Side-chain swaps in a minibinder designed against a Paenibacillus hydrolase

The target was an alpha/beta fold hydrolase from an unclassified Paenibacillus.

Target sequence: MQLYETMVNNQGVYIHVAEVHRKLRNEQTSLVIIPGLSESAEDYIAIMEKLTPRHIVVITLRGRGRSDSPASGYTLEDHISDIDAAICHLELEQFVLMGYSRGVSYQLGYAVQNPERIQV

Starting minibinder, the first template: MRIVRVVKERELTEDGVDYEAFRLEAEDGTVLRALAAYEIDPRRGRPPFINFIEPLPESERPNPERFVRRRRELVRPFLEWFRRRRRR

The predicted pose of the binder on its target:
Amino acid sequence: MQLYETMVNNQGVYIHVAEVHRKLRNEQTSLVIIPGLSESAEDYIAIMEKLTPRHIVVITLRGRGRSDSPASGYTLEDHISDIDAAICHLELEQFVLMGYSRGVSYQLGYAVQNPERIQV
Amino acid sequence: MRIVRVVKERELTEDGVDYEAFRLEAEDGTVLRALAAYEIDPRRGRPPFINFIEPLPESERPNPERFVRRRRELVRPFLEWFRRRRRR
């Protein structure tokens, strides 16, 4: 399984983004995952190895894992902007959006602002 | 933009997984569909859930069975994996 990782600069807050199977992004719609409160991309790597191969992206939001943990700036909009920064960096136009547990609030906030990006 | 109405349109249980389909209506008229999926374990409280969000075109009505089929390949492995992590 081919893993790619990068840090995306969101107005001075660096957001860790992990991808697997990047070469498949043009063959099947990408899956973007918004983790829960205590989770990061590393928590998802093992399960990604067991799925049918496709481009999968995990965005580690601020305050977690390898992403920056600023002293303030943890509003709903700040978390949504982390998602947007990652999506724009990857140049994804449409994708399936999945959220887990506490990540669902940020997933919903992003989706409401960007419905055209969500794929069936 | 804000969600102003949430309607649960369907519940479905399949292979020990409970699925709840919702219609989410925003104040600007945008309509989204959400599918929450979680595993039922009578010995424990409700586990954390997975949620998928997609647009709901005006020409389509929610069909949770069709939606479940599209997402099945992702739901069960994630639920099993999350369950194992919680047993730590």
């Amino acid at each position: 399984m081919q893993l790619y990782e990068t840090m995306v600069n969101n107005q001075g807050v660096y957001i860790h983004v992990a991808e697997v199977h990047r070469k498949l992004r043009n063959e099947q719609t990408s899956l973007v995952i918004i983790p829960g409160l205590s989770e990061s991309a590393e928590d998802y790597i093992a399960i990604m190895e067991k799925l049918t191969p496709r481009h999968i992206v995990v965005i580690t939001l601020r305050g977690r894992g390898r992403s920056d943990s600023p002293a303030s700036g943890y509003t709903l909009e700040d978390h949504i902007s982390d998602i947007d920064a990652a999506i724009c960096h990857l140049e994804l136009e449409q994708f399936v959006l999945m959220g887990y547990s506490r990540g669902v609030s940020y997933q919903l906030g992003y989706a409401v602002q960007n419905p055209e990006r969500i794929q069936v | 933009m804000r969600i102003v109405r949430v309607v649960k349109e369907r519940e479905l249980t399949e292979d020990g997984v409970d699925y709840e389909a919702f219609r989410l209506e925003a104040e600007d008229g945008t309509v989204l569909r959400a599918l929450a999926a979680y595993e039922i374990d009578p010995r424990r409280g409700r586990p954390p859930f997975i949620n998928f969000i997609e647009p709901l075109p005006e020409s389509e009505r929610p069909n949770p069975e069709r939606f479940v089929r599209r997402r099945r390949e992702l739901v069960r492995p994630f639920l099993e994996w999350f369950r194992r992590r919680r047993r730590r």

All structures and outcomes described here were computed predictions, and none was tested by experiment.

1. The Arg71Phe candidate scored far below the template. Arg71, in the binder's helix, had rested against Val96 on a target strand, whereas the candidate could not be placed reliably on the target. Phenylalanine would ordinarily suit a valine neighbour, so the loss may have reflected a need for arginine's flexible reach or its charge.

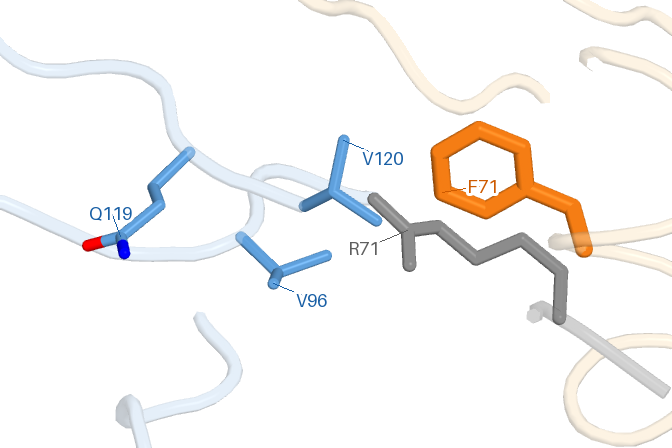
Arg71Phe, with the old side chain in gray, the new one in orange, and target Val96, Gln119 and Val120 in blue. Only one of the repeated predictions is pictured each time, with dashes for its possible hydrogen bonds; a bond that most other predictions lack is treated as absent in the text.

2. Leu56Ala had a positive predicted effect, and this candidate became the template. Position 56 lay in a binder loop, where neither leucine nor alanine made a lasting contact with the target. The contacts therefore did not explain the gain.

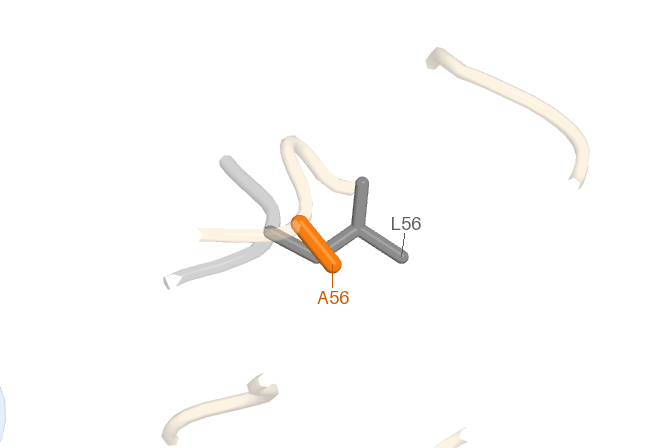
Leu56Ala, with no target residue near enough to be drawn.

3. Trp81His was predicted to diminish binding sharply. From the binder's helix, Trp81 had lain against Asp43 and Ile47 of a target helix, but with histidine no dependable complex emerged. The smaller, more polar ring was probably a poor cover for the nonpolar side chain of target Ile47.

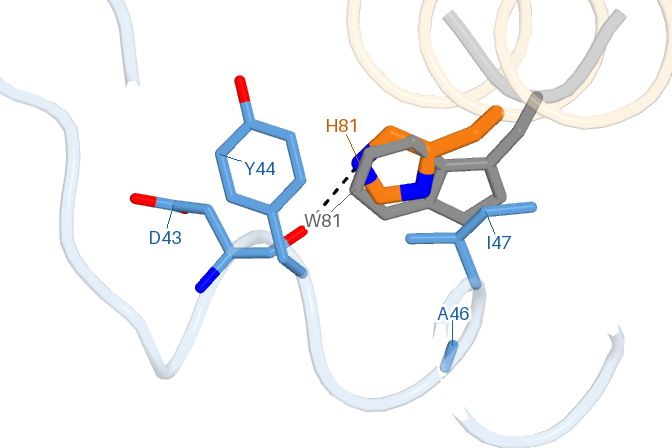
Trp81His beside target Asp43, Tyr44, Ala46 and Ile47.

4. Thr30Tyr/Pro55Leu/Phe82Leu was computed to be highly unfavorable. In the binder's strands, Thr30 had touched target Pro115, and Pro55 had met target Ile118 and Val120. In its helix, Phe82 had nestled against target Tyr44 and Tyr100. The candidate's position on the target was uncertain. Added bulk at 30, lost rigidity at 55 or the missing aromatic ring at 82 could each have contributed, but their effects could not be separated.

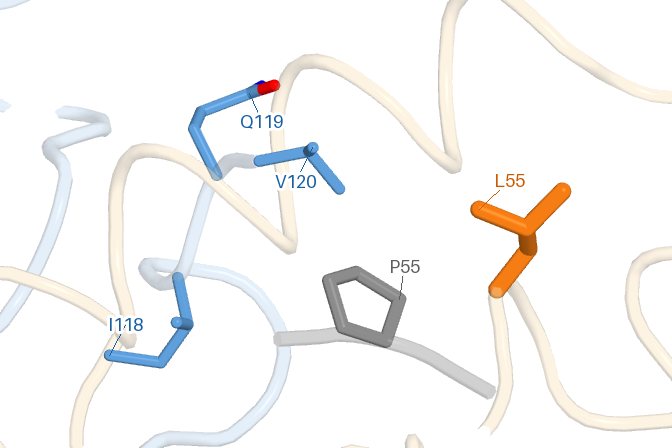
Pro55Leu, laid onto the earlier design's pose, with target Ile118, Gln119 and Val120.

5. Thr30Val/Asn51Ser/Arg70Gln was expected to give a much weaker binder. In the binder's strands, Val30 still touched target Pro115, and Ser51 kept the hydrogen bonds to target Gly99 and Gln107 and the contact with Val104. The shorter serine, however, lacked asparagine's packing against Gln107. In the binder's helix, Gln70 lost the contact Arg70 had made with target Val120, and Arg71 also let go of that residue, while Arg85 gained packing against target Asp43. Thinner packing may have caused the decline, although no single swap could be blamed.

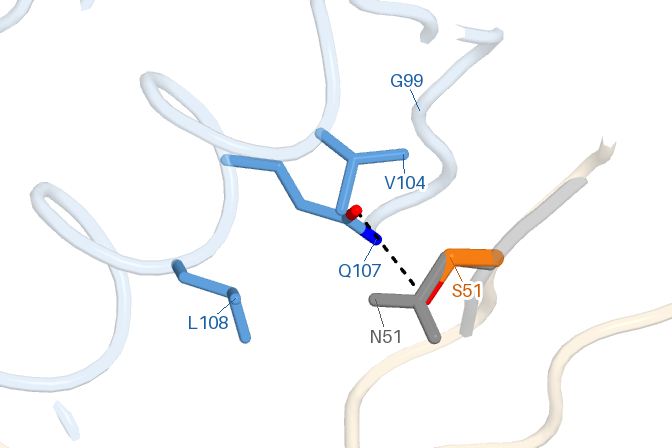
Asn51Ser among target Gly99, Val104, Gln107 and Leu108.

6. The predicted effect of Phe78Met was strongly negative. Phe78 had projected from the binder's helix into a hydrophobic patch formed by target Ile33, Tyr44, Ile47, Leu51 and Met98, and its replacement left no trustworthy bound arrangement. Since methionine is also nonpolar, the patch appeared to require the broad, rigid shape of the ring as well.

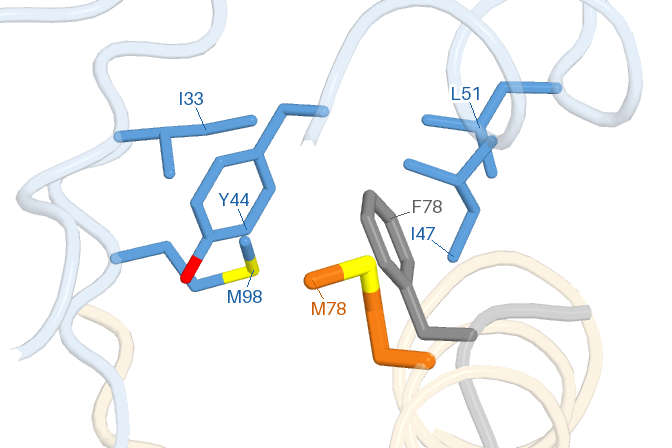
Phe78Met facing target Ile33, Tyr44, Ile47, Leu51 and Met98.

7. With Phe52Pro, the design scored far below the template. Phe52 had leaned on target Val96 and Met98 from the binder's fourth strand, between Asn51 and Ile53, whose backbones were hydrogen-bonded to target Gly99 and Leu97. The candidate found no convincing fit. Proline lacks a backbone amide hydrogen and suits strands poorly, so it probably distorted this pairing besides removing the aromatic packing.

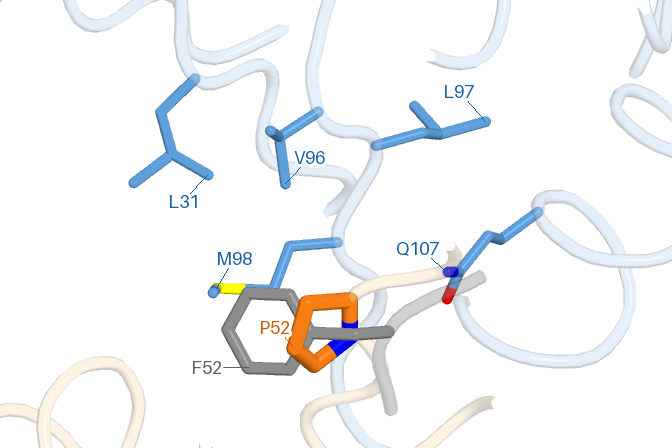
Phe52Pro near target Leu31, Val96, Leu97, Met98 and Gln107.

8. Phe49Leu was computed to be very unfavorable. Phe49, in the binder loop leading into the fourth strand, had formed a backbone hydrogen bond with target Ser101 and rested on target Val104. No reliable complex was obtained with leucine on this template. Because leucine could in principle make both interactions, the contacts offered little explanation.

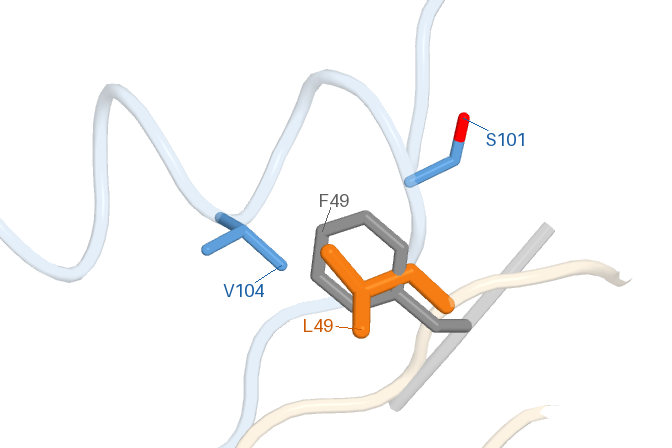
Phe49Leu next to target Ser101 and Val104.

9. Trp81Phe was predicted to boost binding, and it joined Leu56Ala in the template. Phenylalanine at this binder helix position met target Asp43 and Ile47, just as tryptophan had. Taken with the histidine result, this suggested that a smaller ring could fit better, provided it remained hydrophobic enough for the target's isoleucine.

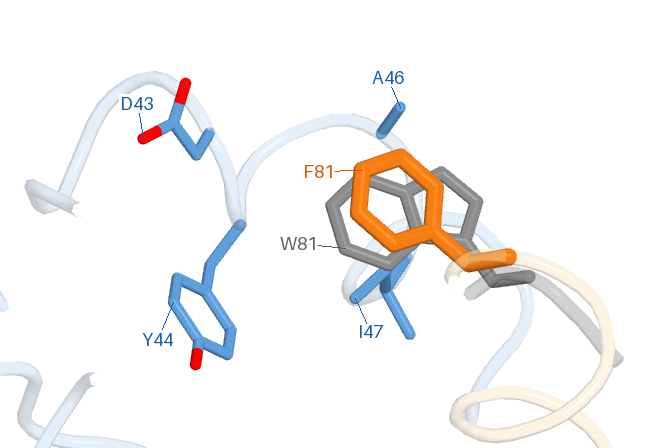
Trp81Phe beside target Asp43, Tyr44, Ala46 and Ile47.

10. Ile3Gln/Ile53Leu/Phe78Tyr had a large negative predicted effect. Binder Ile3, in a loop, had touched target Val112. Binder Ile53, in the fourth strand, had paired with the backbone of target Leu97 and fitted against target Gln107, Leu108, Ala111 and Ile118, while binder Phe78 had occupied the hydrophobic patch. The candidate had no well-defined position on the target. Polar groups at 3 and 78 may have suited their nonpolar partners poorly, and leucine favors strands less than isoleucine does, but the cause remained unresolved.

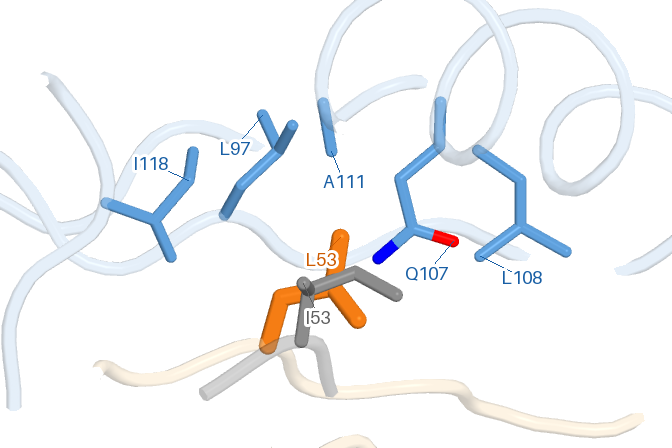
Ile53Leu among target Leu97, Gln107, Leu108, Ala111 and Ile118.

11. The Thr30Ile candidate was expected to be a weaker binder than the template. In the binder's third strand, threonine and isoleucine both touched only target Pro115. The larger, nonpolar side chain thus found no new partner in this setting, though the unchanged contacts did not account for the decline.

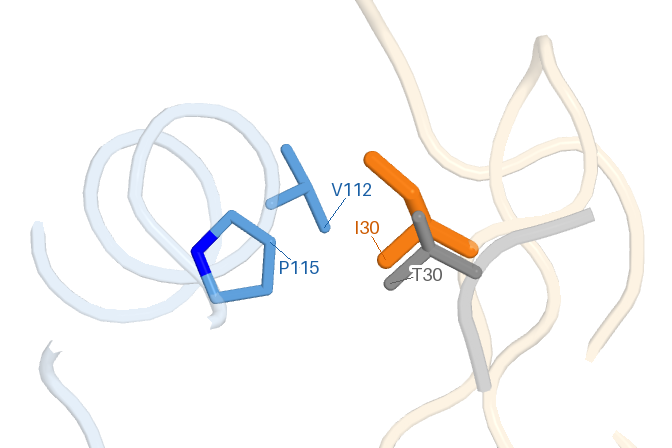
Thr30Ile near target Val112 and Pro115.

12. Phe49His scored about level with the template and was not retained. Histidine preserved the binder loop's backbone hydrogen bond to target Ser101 and its contact with target Val104, while binder Pro48 gained a contact with Ser101. A bond made through the backbone needs no particular side chain, which may partly explain why a more polar ring was tolerated.

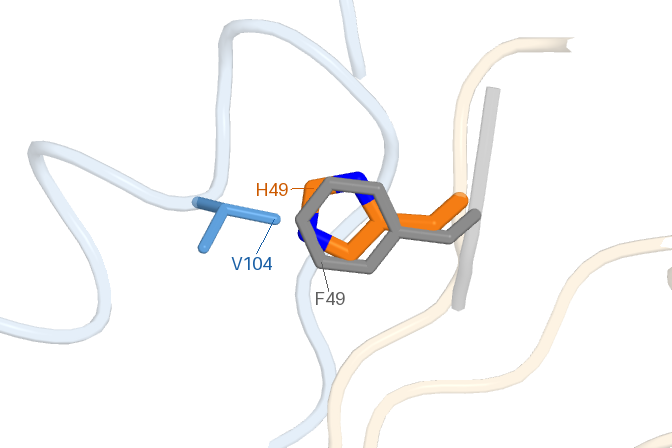
Phe49His next to target Val104.

13. Arg71Asn was predicted to diminish binding greatly. In this template, Arg71 had reached from the binder's helix to target Val120, and the candidate yielded no credible complex. A short polar residue had now fared as poorly as an aromatic one, supporting the inference that arginine's length or charge mattered, even though no salt bridge was seen for it.

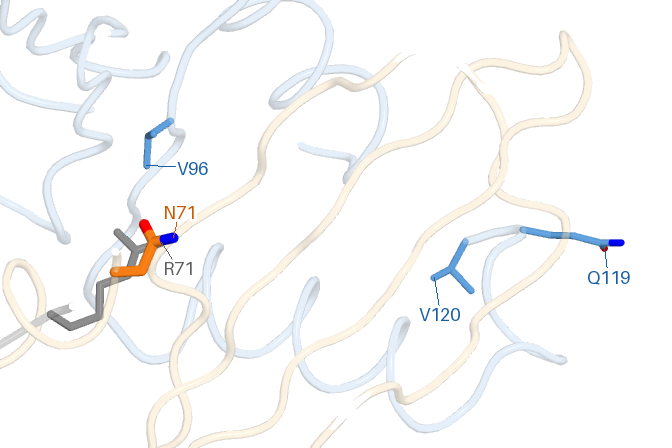
Arg71Asn with target Val96, Gln119 and Val120.

14. Thr30Ile/Val75Ala/Pro77Ile scored far above the template and replaced it. Binder Ile30 now reached target Glu116 and Gln119 as well as Pro115. In the binder's helix, Ile77 met target Leu51 as proline had, and position 75 made no persistent contact before or after. Elsewhere, binder Ile3 gained a backbone hydrogen bond with target Val112 and a contact with Pro115. Binder Leu32 exchanged target Ala111 and Val112 for Ile118, and binder Ile53 parted from target Leu108. Removing proline may have steadied the helix and allowed the binder to settle differently. Thr30Ile alone had been unfavorable, so the gain appeared to need at least one of the helix swaps, neither of which was tried separately.

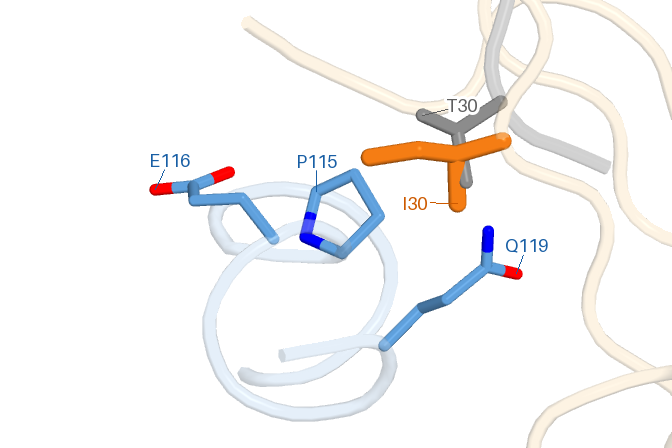
Thr30Ile, with the old binder laid onto the new pose, beside target Pro115, Glu116 and Gln119.

15. Phe78Leu was computed to be strongly unfavorable. The binder's Phe78 had been surrounded by target Leu31, Ile33, Ile47, Leu51 and Met98, and with leucine the binding geometry became uncertain. As with methionine, a nonpolar side chain without the flat ring seemed unable to fill this site.

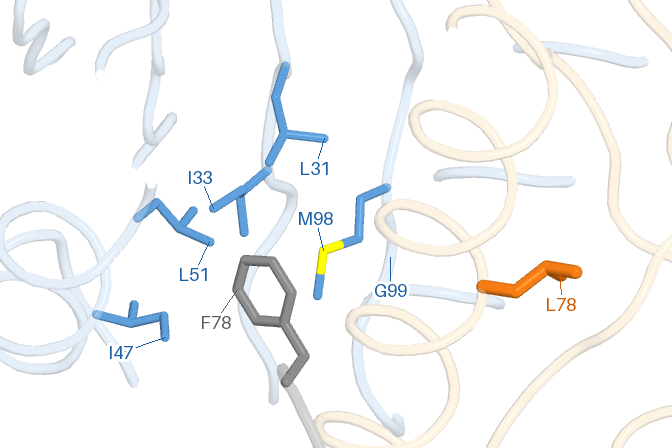
Phe78Leu, laid onto the earlier design's pose, facing target Leu31, Ile33, Ile47, Leu51 and Met98.

16. Phe49Leu, made on the current template, left predicted binding essentially unchanged and was not carried forward. Leucine kept the binder loop's backbone hydrogen bond with target Ser101 and leaned on target Tyr100 in place of Val104. The same swap had been very unfavorable in candidate 8, so the swaps adopted since then had apparently made the interface less dependent on this side chain.

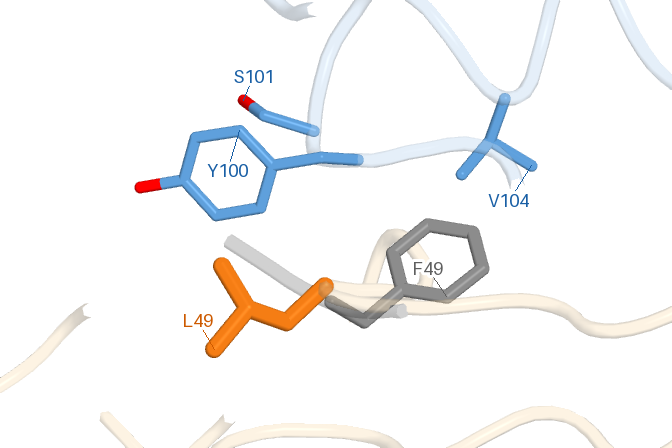
Phe49Leu near target Tyr100, Ser101 and Val104.

17. The Asn63Lys candidate was expected to be a far weaker binder. Neither residue at this binder loop position engaged the target consistently. Nevertheless, binder Ile3 lost its backbone hydrogen bond to target Val112 and its contact with Pro115, binder Ile30 lost target Gln119, and binder Ile53 regained target Leu108. The swap seemed to act indirectly, undoing part of the rearrangement seen in candidate 14 by a route the contacts did not reveal.

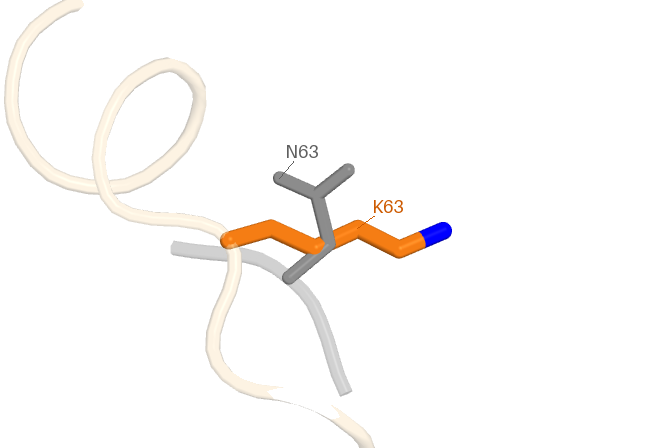
Asn63Lys, with no target residue close enough to appear.

The best design overall was candidate 14, which carried Thr30Ile/Leu56Ala/Val75Ala/Pro77Ile/Trp81Phe. It scored far above the starting minibinder, and its interface was predicted with confidence.

Final sequence: MRIVRVVKERELTEDGVDYEAFRLEAEDGIVLRALAAYEIDPRRGRPPFINFIEPAPESERPNPERFVRRRRELARIFLEFFRRRRRR

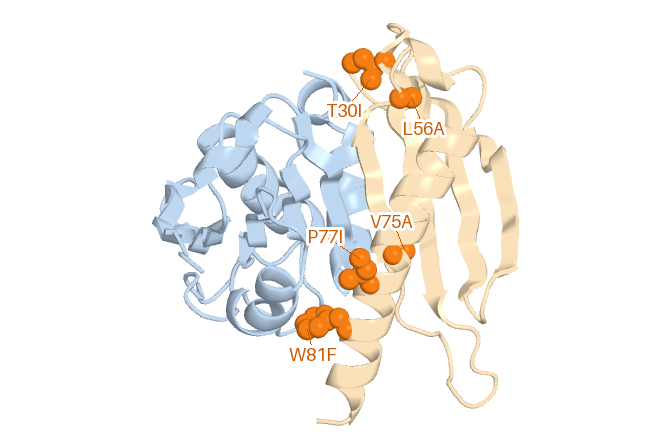
The final complex, with the target in pale blue, the binder in pale orange and the side chains that differ from the start as orange spheres.

The predictions favored a binder whose backbone at positions 49, 51 and 53 paired with target Ser101, Gly99 and Leu97. Along this stretch, binder Asn51 hydrogen-bonded to target Gln107, and binder Phe52 and Ile53 supplied nonpolar packing. The binder's helix covered the hydrophobic surface around target Tyr44, Ile47, Leu51 and Met98 with phenylalanines at 78, 81 and 82, and single swaps supported that choice at 78 and 81. Arginine was preferred at binder position 71, while binder Arg85, never varied, formed a salt bridge with target Glu39. Binder Ile3 and Ile30 gathered around target Pro115, although Ile30 was favored only in the company of Ala75 and Ile77.

The predictions disfavored proline at binder position 52, methionine or leucine at 78, a polar ring at 81, phenylalanine or asparagine at 71, and lysine at 63. Position 49 tolerated other side chains in later templates, without benefit. Overall, they favored an intact pairing strand beside a helix bearing nonpolar aromatic rings, with swaps elsewhere judged on the template that would carry them.